The target is uL22, a protein of the large subunit of the bacterial ribosome.

Target sequence: MATAKLRYVRIAPRKLRVLADMVRGKPVARAIEELRFTQRSGARPLFKLLVSAVANAEQAAGDVDLDRLYVRRITVDQGPILKRWRPRAMGRATRINKKTSHVFVELAERT

Starting nanobody: QVQLVETGGGLVQPGGSLRLSCTASGFRFEFYAMNWVRQAPGKGLEWLSGISGFDGETSYADSVKGRFTISRDNAKNTLYLQMNSLQPDDTAVYFCARGRFFEITRDLSEFYYWGQGTQVTVSS

Co-folded model of the target and the binder:
Amino acid sequence: MATAKLRYVRIAPRKLRVLADMVRGKPVARAIEELRFTQRSGARPLFKLLVSAVANAEQAAGDVDLDRLYVRRITVDQGPILKRWRPRAMGRATRINKKTSHVFVELAERT
Amino acid sequence: QVQLVETGGGLVQPGGSLRLSCTASGFRFEFYAMNWVRQAPGKGLEWLSGISGFDGETSYADSVKGRFTISRDNAKNTLYLQMNSLQPDDTAVYFCARGRFFEITRDLSEFYYWGQGTQVTVSS
């Protein structure tokens, strides 16, 4: 079992949860292939997160079978909201809230 | 089972070229960084070059930079080393080694799987 975390991702939790749902429960090799072909903005950070989790699994256990190693758990939590102002005409500004996310992944071997 | 088999070694004159191949089986070749390492007679192991998984990023030891080119063909599960401008001190056994998942490392203690090696001899 191996874990990895990604914090302060500047992508809204709702958007990342679509990708998390796509990979949950799948063998890591399949999850990585699907993420490489996904055009969504969160695919690259999630790919890097899975790469880190596999590296942690290999460091702990040596050679691992990527077809038996699967995404046992993946969660997306809301992180801090980044508050920004966008200039507008006539001296006005519009408030912009940029959501962030924290992502946790846990890998395990199927029995 | 992980298996790496090198081919392409031989005798070549100084200034010559050789292309080494390493055929991999038993693992997801495209996901792993792959490496070339050599051992000259009476000397230790010397890391020469690595190529990352997925992106195919390359890295070279200063001793071979500009003369050697690493490449991979993931469809054929094959790693290559093109060696140009060979000199007598390039004489060695050349090994293919599986590195880390994705990332290149020069730390040989992280290479758990090695081929049997192929002899390259540079002599007039």
């Amino acid at each position: 079992m191996a874990t990895a975390k990604l914090r302060y991702v500047r992508i809204a939790p709702r958007k990342l949860r679509v990708l998390a749902d796509m990979v949950r429960g799948k063998p890591v090799a399949r999850a990585i292939e699907e993420l490489r072909f996904t055009q969504r903005s969160g695919a690259r950070p999630l790919f890097k997160l899975l790469v880190s989790a596999v590296a942690n699994a290999e460091q702990a256990a040596g050679d691992v079978d990527l077809d038996r190693l699967y995404v046992r758990r993946i969660t997306v939590d809301q992180g801090p909201i980044l508050k920004r102002w966008r200039p507008r005409a006539m001296g006005r500004a519009t408030r912009i809230n940029k959501k962030t996310s924290h992502v946790f992944v846990e890998l395990a071997e199927r029995t | 089972q992980v298996q790496l088999v090198e081919t392409g070694g031989g005798l070549v004159q100084p200034g010559g070229s050789l292309r080494l191949s390493c055929t991999a089986s038993g693992f997801r070749f495209e996901f792993y960084a792959m490496n070339w390492v050599r051992q000259a007679p009476g000397k230790g192991l010397e890391w020469l070059s690595g190529i990352s998984g997925f992106d195919g990023e390359t890295s070279y030891a200063d001793s071979v930079k500009g003369r050697f080119t690493i490449s991979r063909d993931n469809a054929k599960n094959t790693l290559y080393l093109q060696m140009n401008s060979l000199q007598p001190d390039d004489t060695a056994v050349y090994f293919c080694a599986r590195g880390r998942f994705f990332e290149i490392t020069r730390d040989l203690s992280e290479f758990y799987y090695w081929g049997q090696g192929t002899q390259v001899t540079v002599s007039s």

The site on uL22 is mostly helical, with nonpolar A29, I32, F47, V51, V54 and A55 alongside charged E33, R36, R44 and E58. Loop residues G62, D63, V64, L66 and D67 complete it.

All structures and binding outcomes here are computed, not measured. Numbering runs sequentially along each chain, without an antibody scheme. Each variant is compared with its parent, the best design so far.

## Variant 1

What does R28W/R100W, in the binder's CDR1 and CDR3, do?

Prediction: It ranks lower. Two positive charges give way to bulky rings, but neither design has a reliable placement on the target, so contacts cannot explain why.

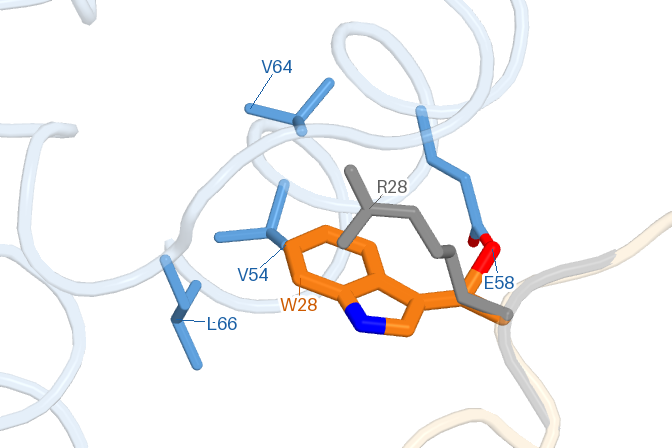
R28W near target V54, E58 and L66, with the parent laid onto the variant's pose (old side chain gray, new orange, target blue). Dashes in these pictures mark polar contacts in a single prediction; the discussion ignores those that don't recur across predictions.

## Variant 2

How does F54D/F101Y, in CDR2 and CDR3, fare?

Prediction: Predicted affinity falls. Both positions become more polar, but the binding geometry remains uncertain and the cause unclear.

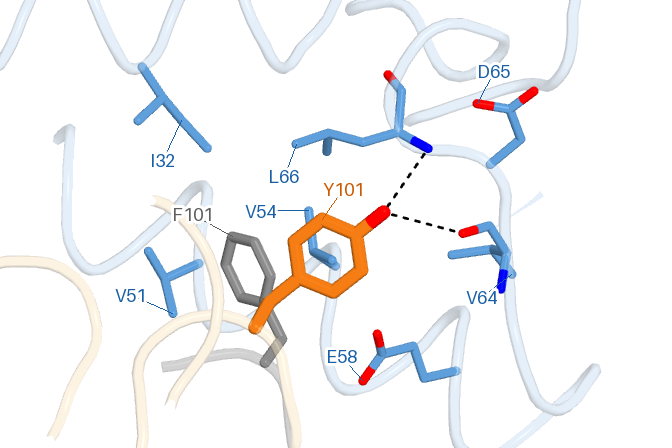
F101Y near target V51, V54, E58 and L66.

## Variant 3

Does Y32V in CDR1 change anything?

Prediction: The rank is about the same. Neither the aromatic ring nor the small, branched valine yields a dependable pose.

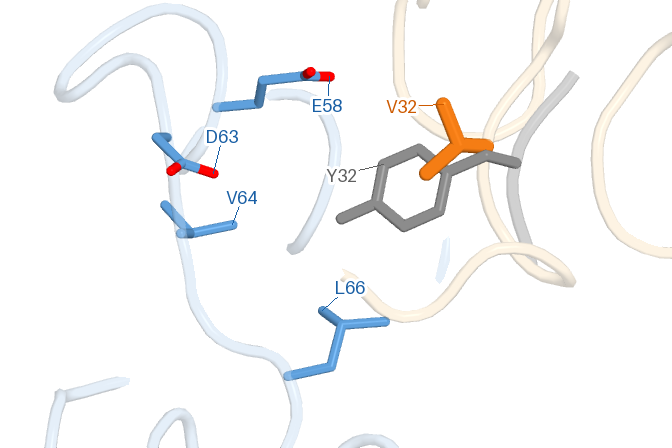
Y32V near target E58, D63, V64 and L66.

## Variant 4

What follows from F31L/F54Y, in CDR1 and CDR2?

Prediction: Predicted binding holds roughly level. Removing one ring and adding a hydroxyl to another leaves the placement unresolved.

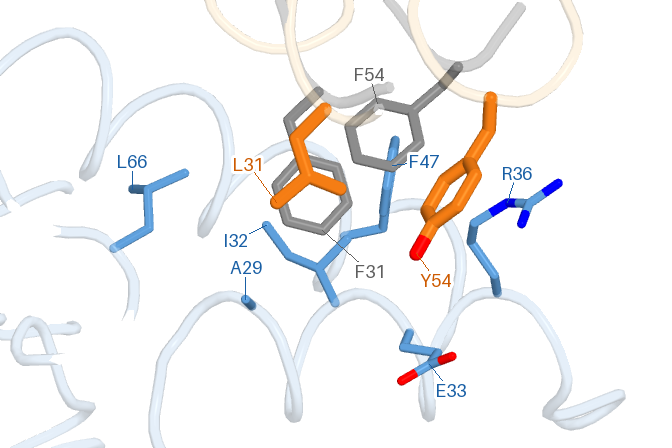
F31L/F54Y near target I32, R36, F47 and L66.

## Variant 5

Where does R28Y/Y113F, in CDR1 and CDR3, rank?

Prediction: Far higher, and it becomes the parent. A well-defined pose appears, in which binder Y28 rests against target A29, L66 and D67 and hydrogen-bonds to D67, while binder F113 meets target D63. Tyrosine's ring and hydroxyl plausibly suit that mixed nonpolar and acidic patch, though this pairing cannot assign credit to either substitution.

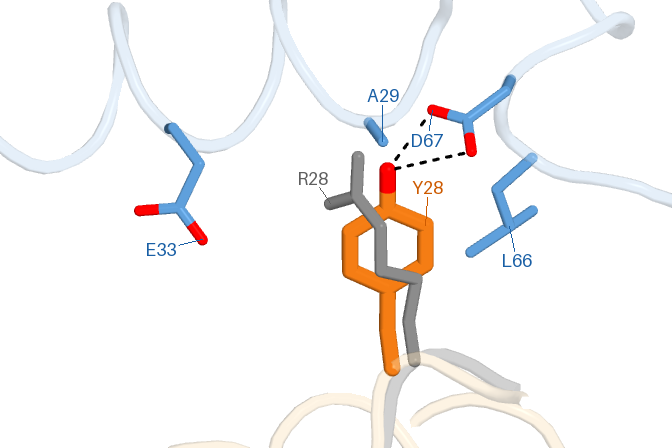
R28Y near target A29, E33, L66 and D67.

## Variant 6

What happens with F101V in CDR3?

Prediction: Predicted affinity falls sharply. Binder F101 lies against target V51, V54 and L66, with a backbone hydrogen bond to E58. Valine keeps only V51 and V54. Elsewhere, binder Y32 gains a hydrogen bond to target E58, and binder D55 a salt bridge to target R44. In this parent, those gains apparently cannot offset the losses.

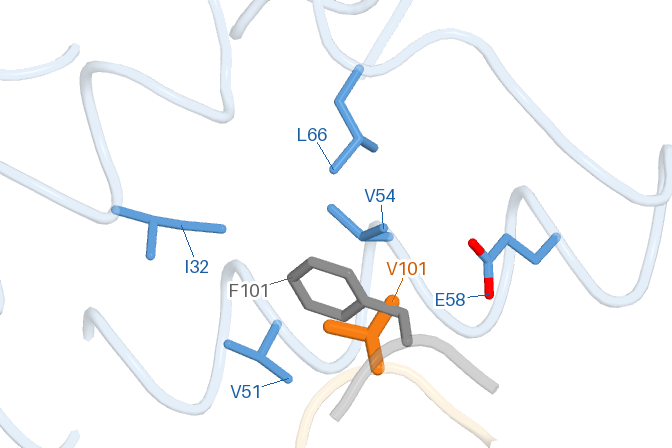
F101V near target V51, V54, E58 and L66.

## Variant 7

How does F31L/F101G compare?

Prediction: It ranks far lower. Binder F31 had covered target A29, E33 and L66, and binder F101 also reached L66. The variant has no reliable pose, perhaps because losing both rings removes too much nonpolar surface and glycine loosens CDR3.

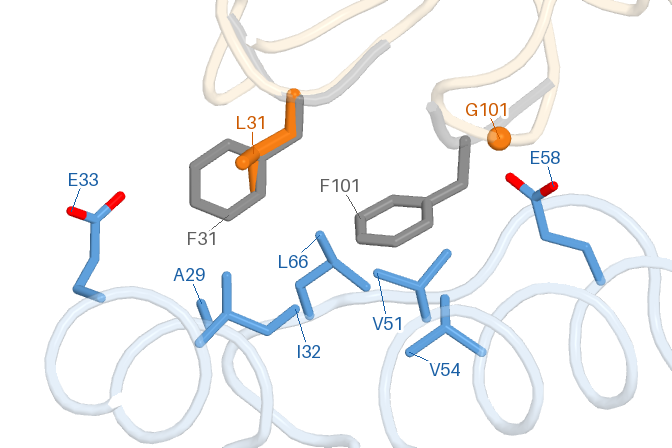
F31L/F101G laid onto the parent's pose, near target A29, V51, V54 and L66.

## Variant 8

What is the effect of E30D/F113Y, in CDR1 and CDR3?

Prediction: The pair is predicted to boost binding and is carried forward. The shorter binder D30 keeps glutamate's salt bridge to target R36, despite lying near the like charge of target E33. Restoring binder Y113 adds a hydrogen bond to its contact with target D63. That bond may help, but its effect is not isolated.

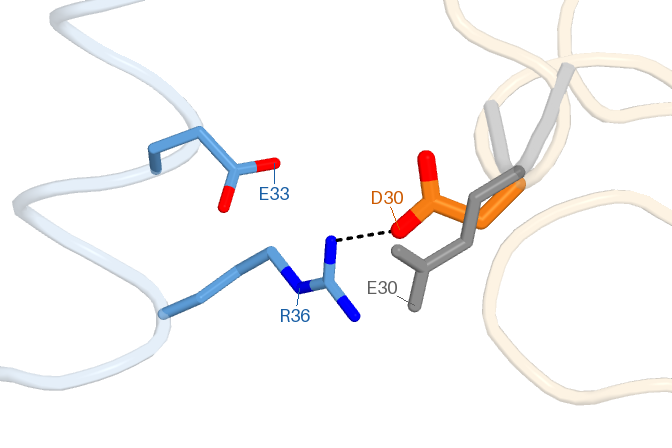
E30D near target E33 and R36.

## Variant 9

How does F31M/F102L, in CDR1 and CDR3, fare?

Prediction: Modelled affinity falls steeply. In the parent, F31 contacts target A29, I32, E33 and L66, and binder F102 contacts target V51. The variant cannot be placed with confidence. Flexible methionine may replace a flat ring poorly, although leucine could also contribute.

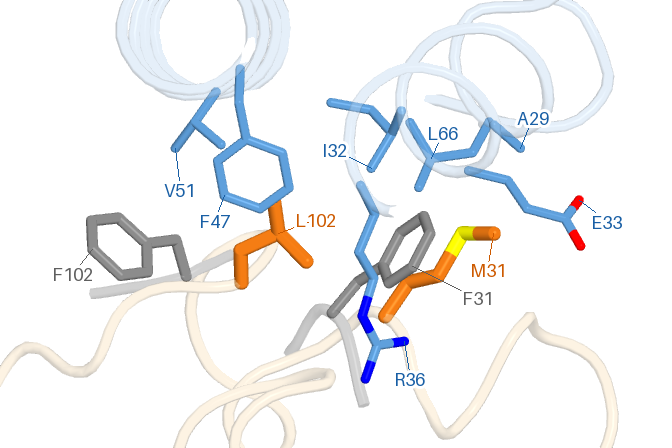
F31M/F102L near target A29, I32, V51 and L66.

## Variant 10

What does F102A do?

Prediction: It ranks higher and joins the parent. Phenylalanine sat against target V51, which alanine only grazes. Reduced contact does not explain the gain, but the ring appears dispensable here.

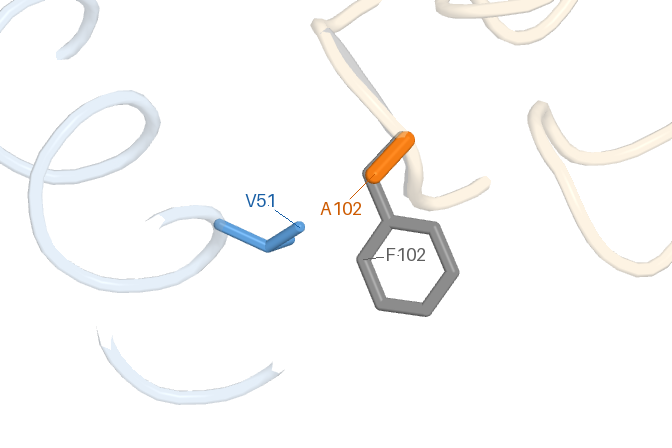
F102A near target V51.

## Variant 11

Does Y112W in CDR3 shift the ranking?

Prediction: It ranks about level, and the parent keeps Y112. Tyrosine contacts target G62, while the larger tryptophan also reaches E58 and D63, and binder R100 gains a hydrogen bond to target Q59. These additions bring no evident benefit.

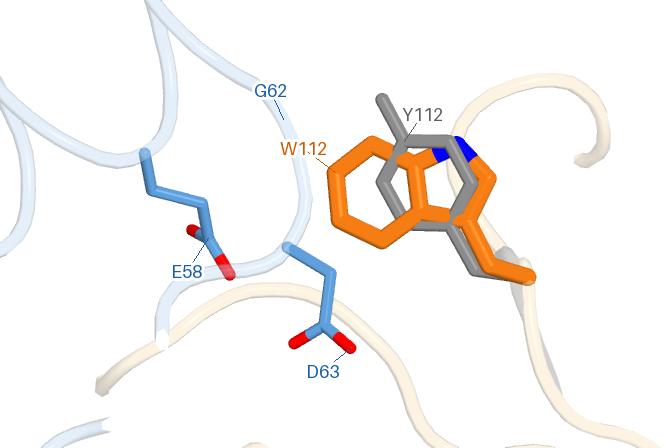
Y112W near target E58, G62 and D63.

## Variant 12

What about Y112Q?

Prediction: It is predicted to diminish binding greatly. The ring lying against target G62 is gone, and the pose becomes uncertain. Since tyrosine and tryptophan perform alike, a flat aromatic face probably suits the backbone that glycine leaves exposed.

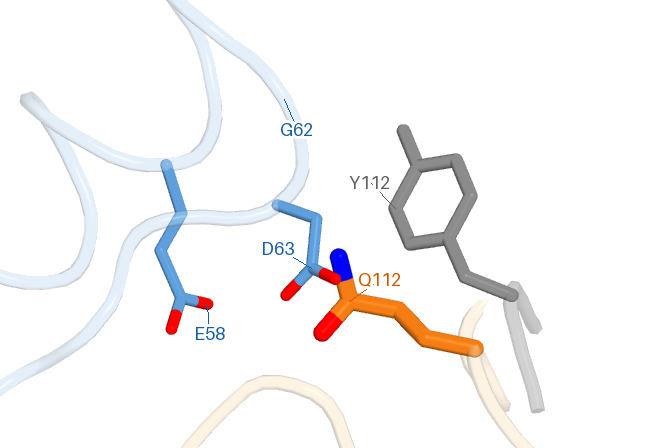
Y112Q near target E58, G62 and D63.

## Variant 13

Where does Y28T rank?

Prediction: Lower than the parent. Binder Y28 spans target A29, L66 and D67 and hydrogen-bonds to D67, whereas threonine makes no lasting contact. It also has a hydroxyl, but is probably too short to reach.

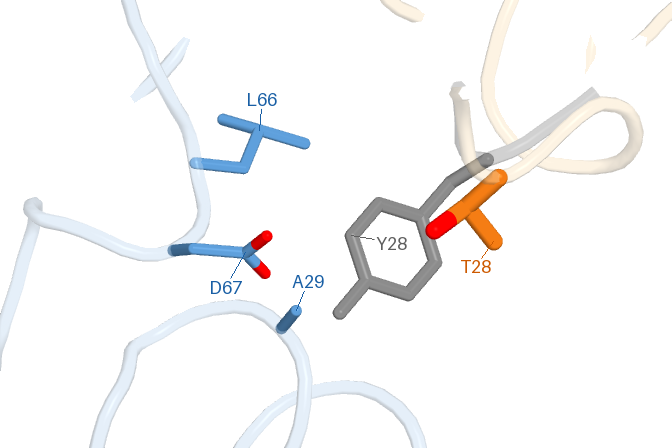
Y28T near target A29, L66 and D67.

## Variant 14

What follows from F31E/Y32G?

Prediction: Computed affinity falls a long way. Both binder rings had leaned on target L66, and without them no dependable pose remains. Glutamate may clash with the negative charge of target E33, while glycine offers no side chain for packing. The two effects cannot be separated.

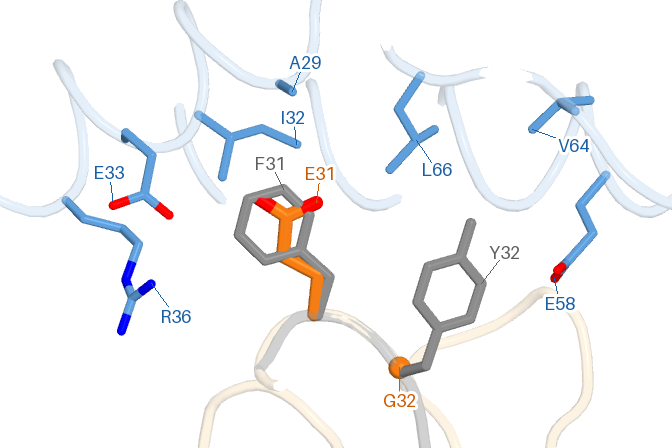
F31E/Y32G laid onto the parent's pose, near target A29, I32, E33 and L66.

## Variant 15

How does Y28R/F101I compare?

Prediction: This variant ranks lower. Binder R28 trades tyrosine's packing and hydrogen bond for salt bridges to target E33 and D67. Binder I101 retains target V51, V54 and the backbone bond to E58, adds packing against A55 and E58, and loses L66. Both substitutions give up target L66, a loss that salt bridges may not repay.

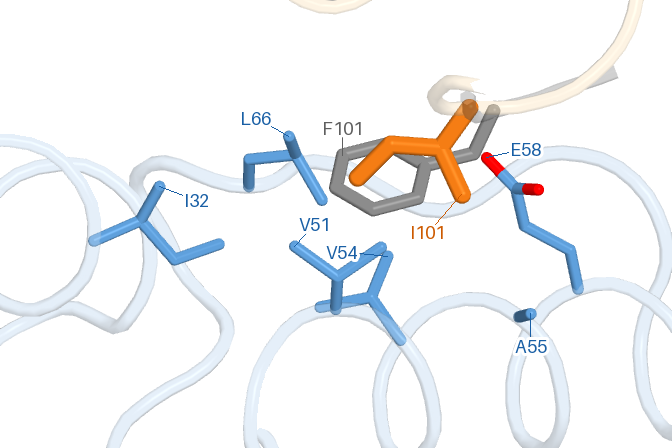
F101I near target V51, V54, A55, E58 and L66.

## Variant 16

What is the effect of F101W/E110S in CDR3?

Prediction: The pair is predicted to diminish binding. Tryptophan keeps phenylalanine's contacts, adds target I32 and A55, and hydrogen-bonds to the backbone of target V51. Binder R100 also meets target E58, while neither residue at binder position 110 steadily touches the target. The contacts do not account for the decline.

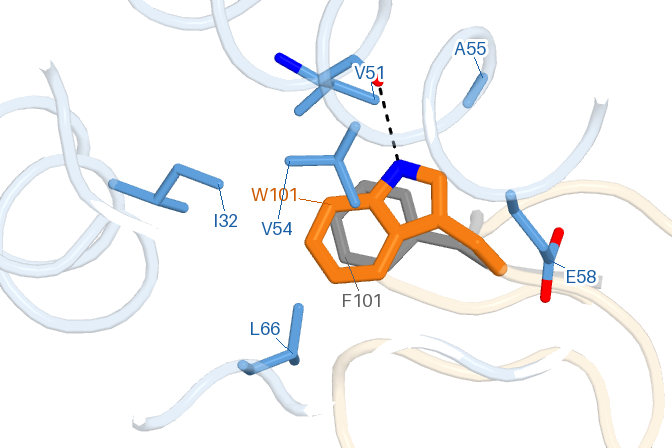
F101W near target I32, V51, A55 and L66.

## Variant 17

What does F101V do in the current parent?

Prediction: Predicted affinity is essentially unchanged, and F101 stays. Valine loses target V51 and L66 but contacts V54 and E58. Unlike in variant 6, it preserves the backbone hydrogen bond to E58. The parent has since acquired E30D/F102A/F113Y, which may let the loop hold that bond with a smaller side chain.

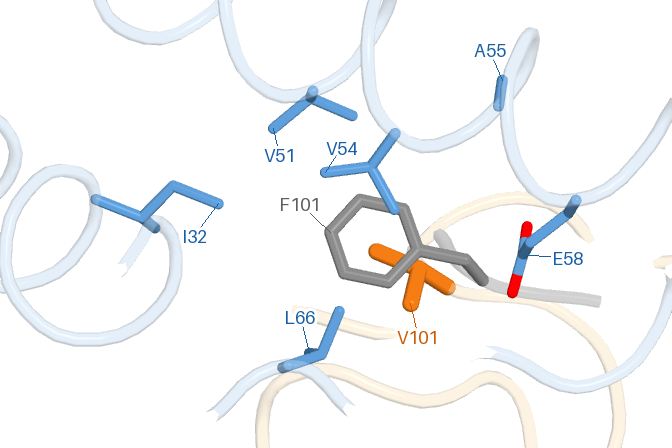
F101V near target V51, V54, E58 and L66.

## Variant 18

How does F54Y/Y113R fare?

Prediction: It ranks far lower. Binder F54 had nestled among target I32, R36, F47 and V51, and binder Y113 had hydrogen-bonded to target D63. Arginine could in principle pair with that aspartate, yet no convincing pose emerges. A hydroxyl in a largely nonpolar patch, the lost ring at 113, or both may be responsible.

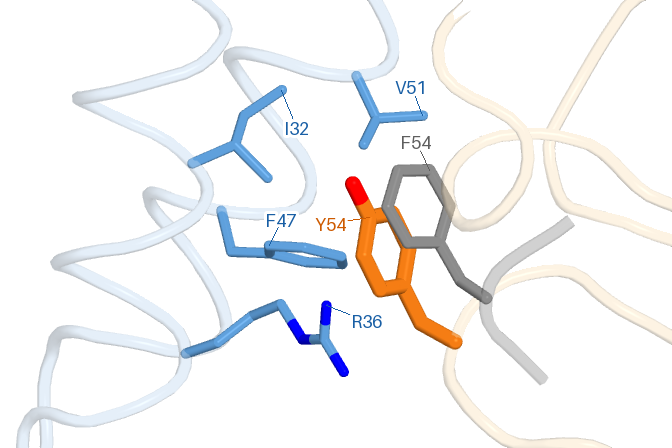
F54Y near target I32, R36, F47 and V51.

## What the predictions favor

The best design is variant 10, which carries R28Y/E30D/F102A relative to the start and ranks far higher than it.

Final sequence: QVQLVETGGGLVQPGGSLRLSCTASGFYFDFYAMNWVRQAPGKGLEWLSGISGFDGETSYADSVKGRFTISRDNAKNTLYLQMNSLQPDDTAVYFCARGRFAEITRDLSEFYYWGQGTQVTVSS

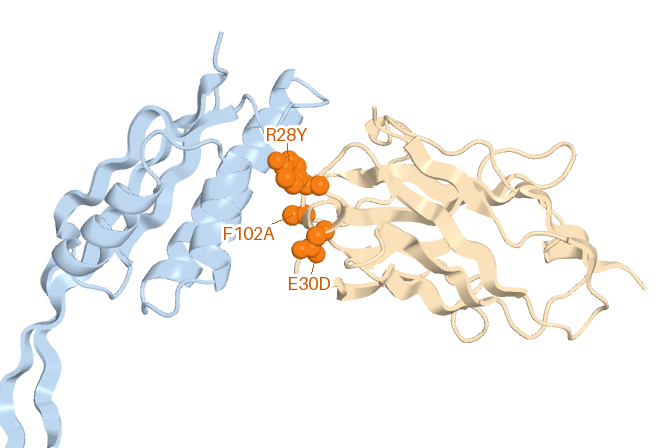
The final complex, with the target pale blue, the binder pale orange and side chains that differ from the start as orange spheres.

The predictions favor aromatic side chains across the nonpolar part of the site. Binder Y28, F31, Y32 and F101 gather around target L66, while binder F54 covers target I32, F47 and V51. At binder position 112, either tyrosine or tryptophan suits target G62. Position 102 does better with alanine than phenylalanine. At 101, phenylalanine is the safest choice, since tolerance of valine depends on the rest of the binder.

Polar contacts complete the modelled interface. Binder D30, D55 and R98 form salt bridges with target R36, R44 and D63, respectively. Binder Y28, Y113 and the backbone of F101 hydrogen-bond to target D67, D63 and E58, in that order.

The predictions argue against threonine at binder position 28 and glutamine at 112. They also suggest caution in replacing F31 or F54, or putting arginine at 113, though that evidence comes only from paired substitutions. Extra bulk and extra contacts do not by themselves raise predicted affinity.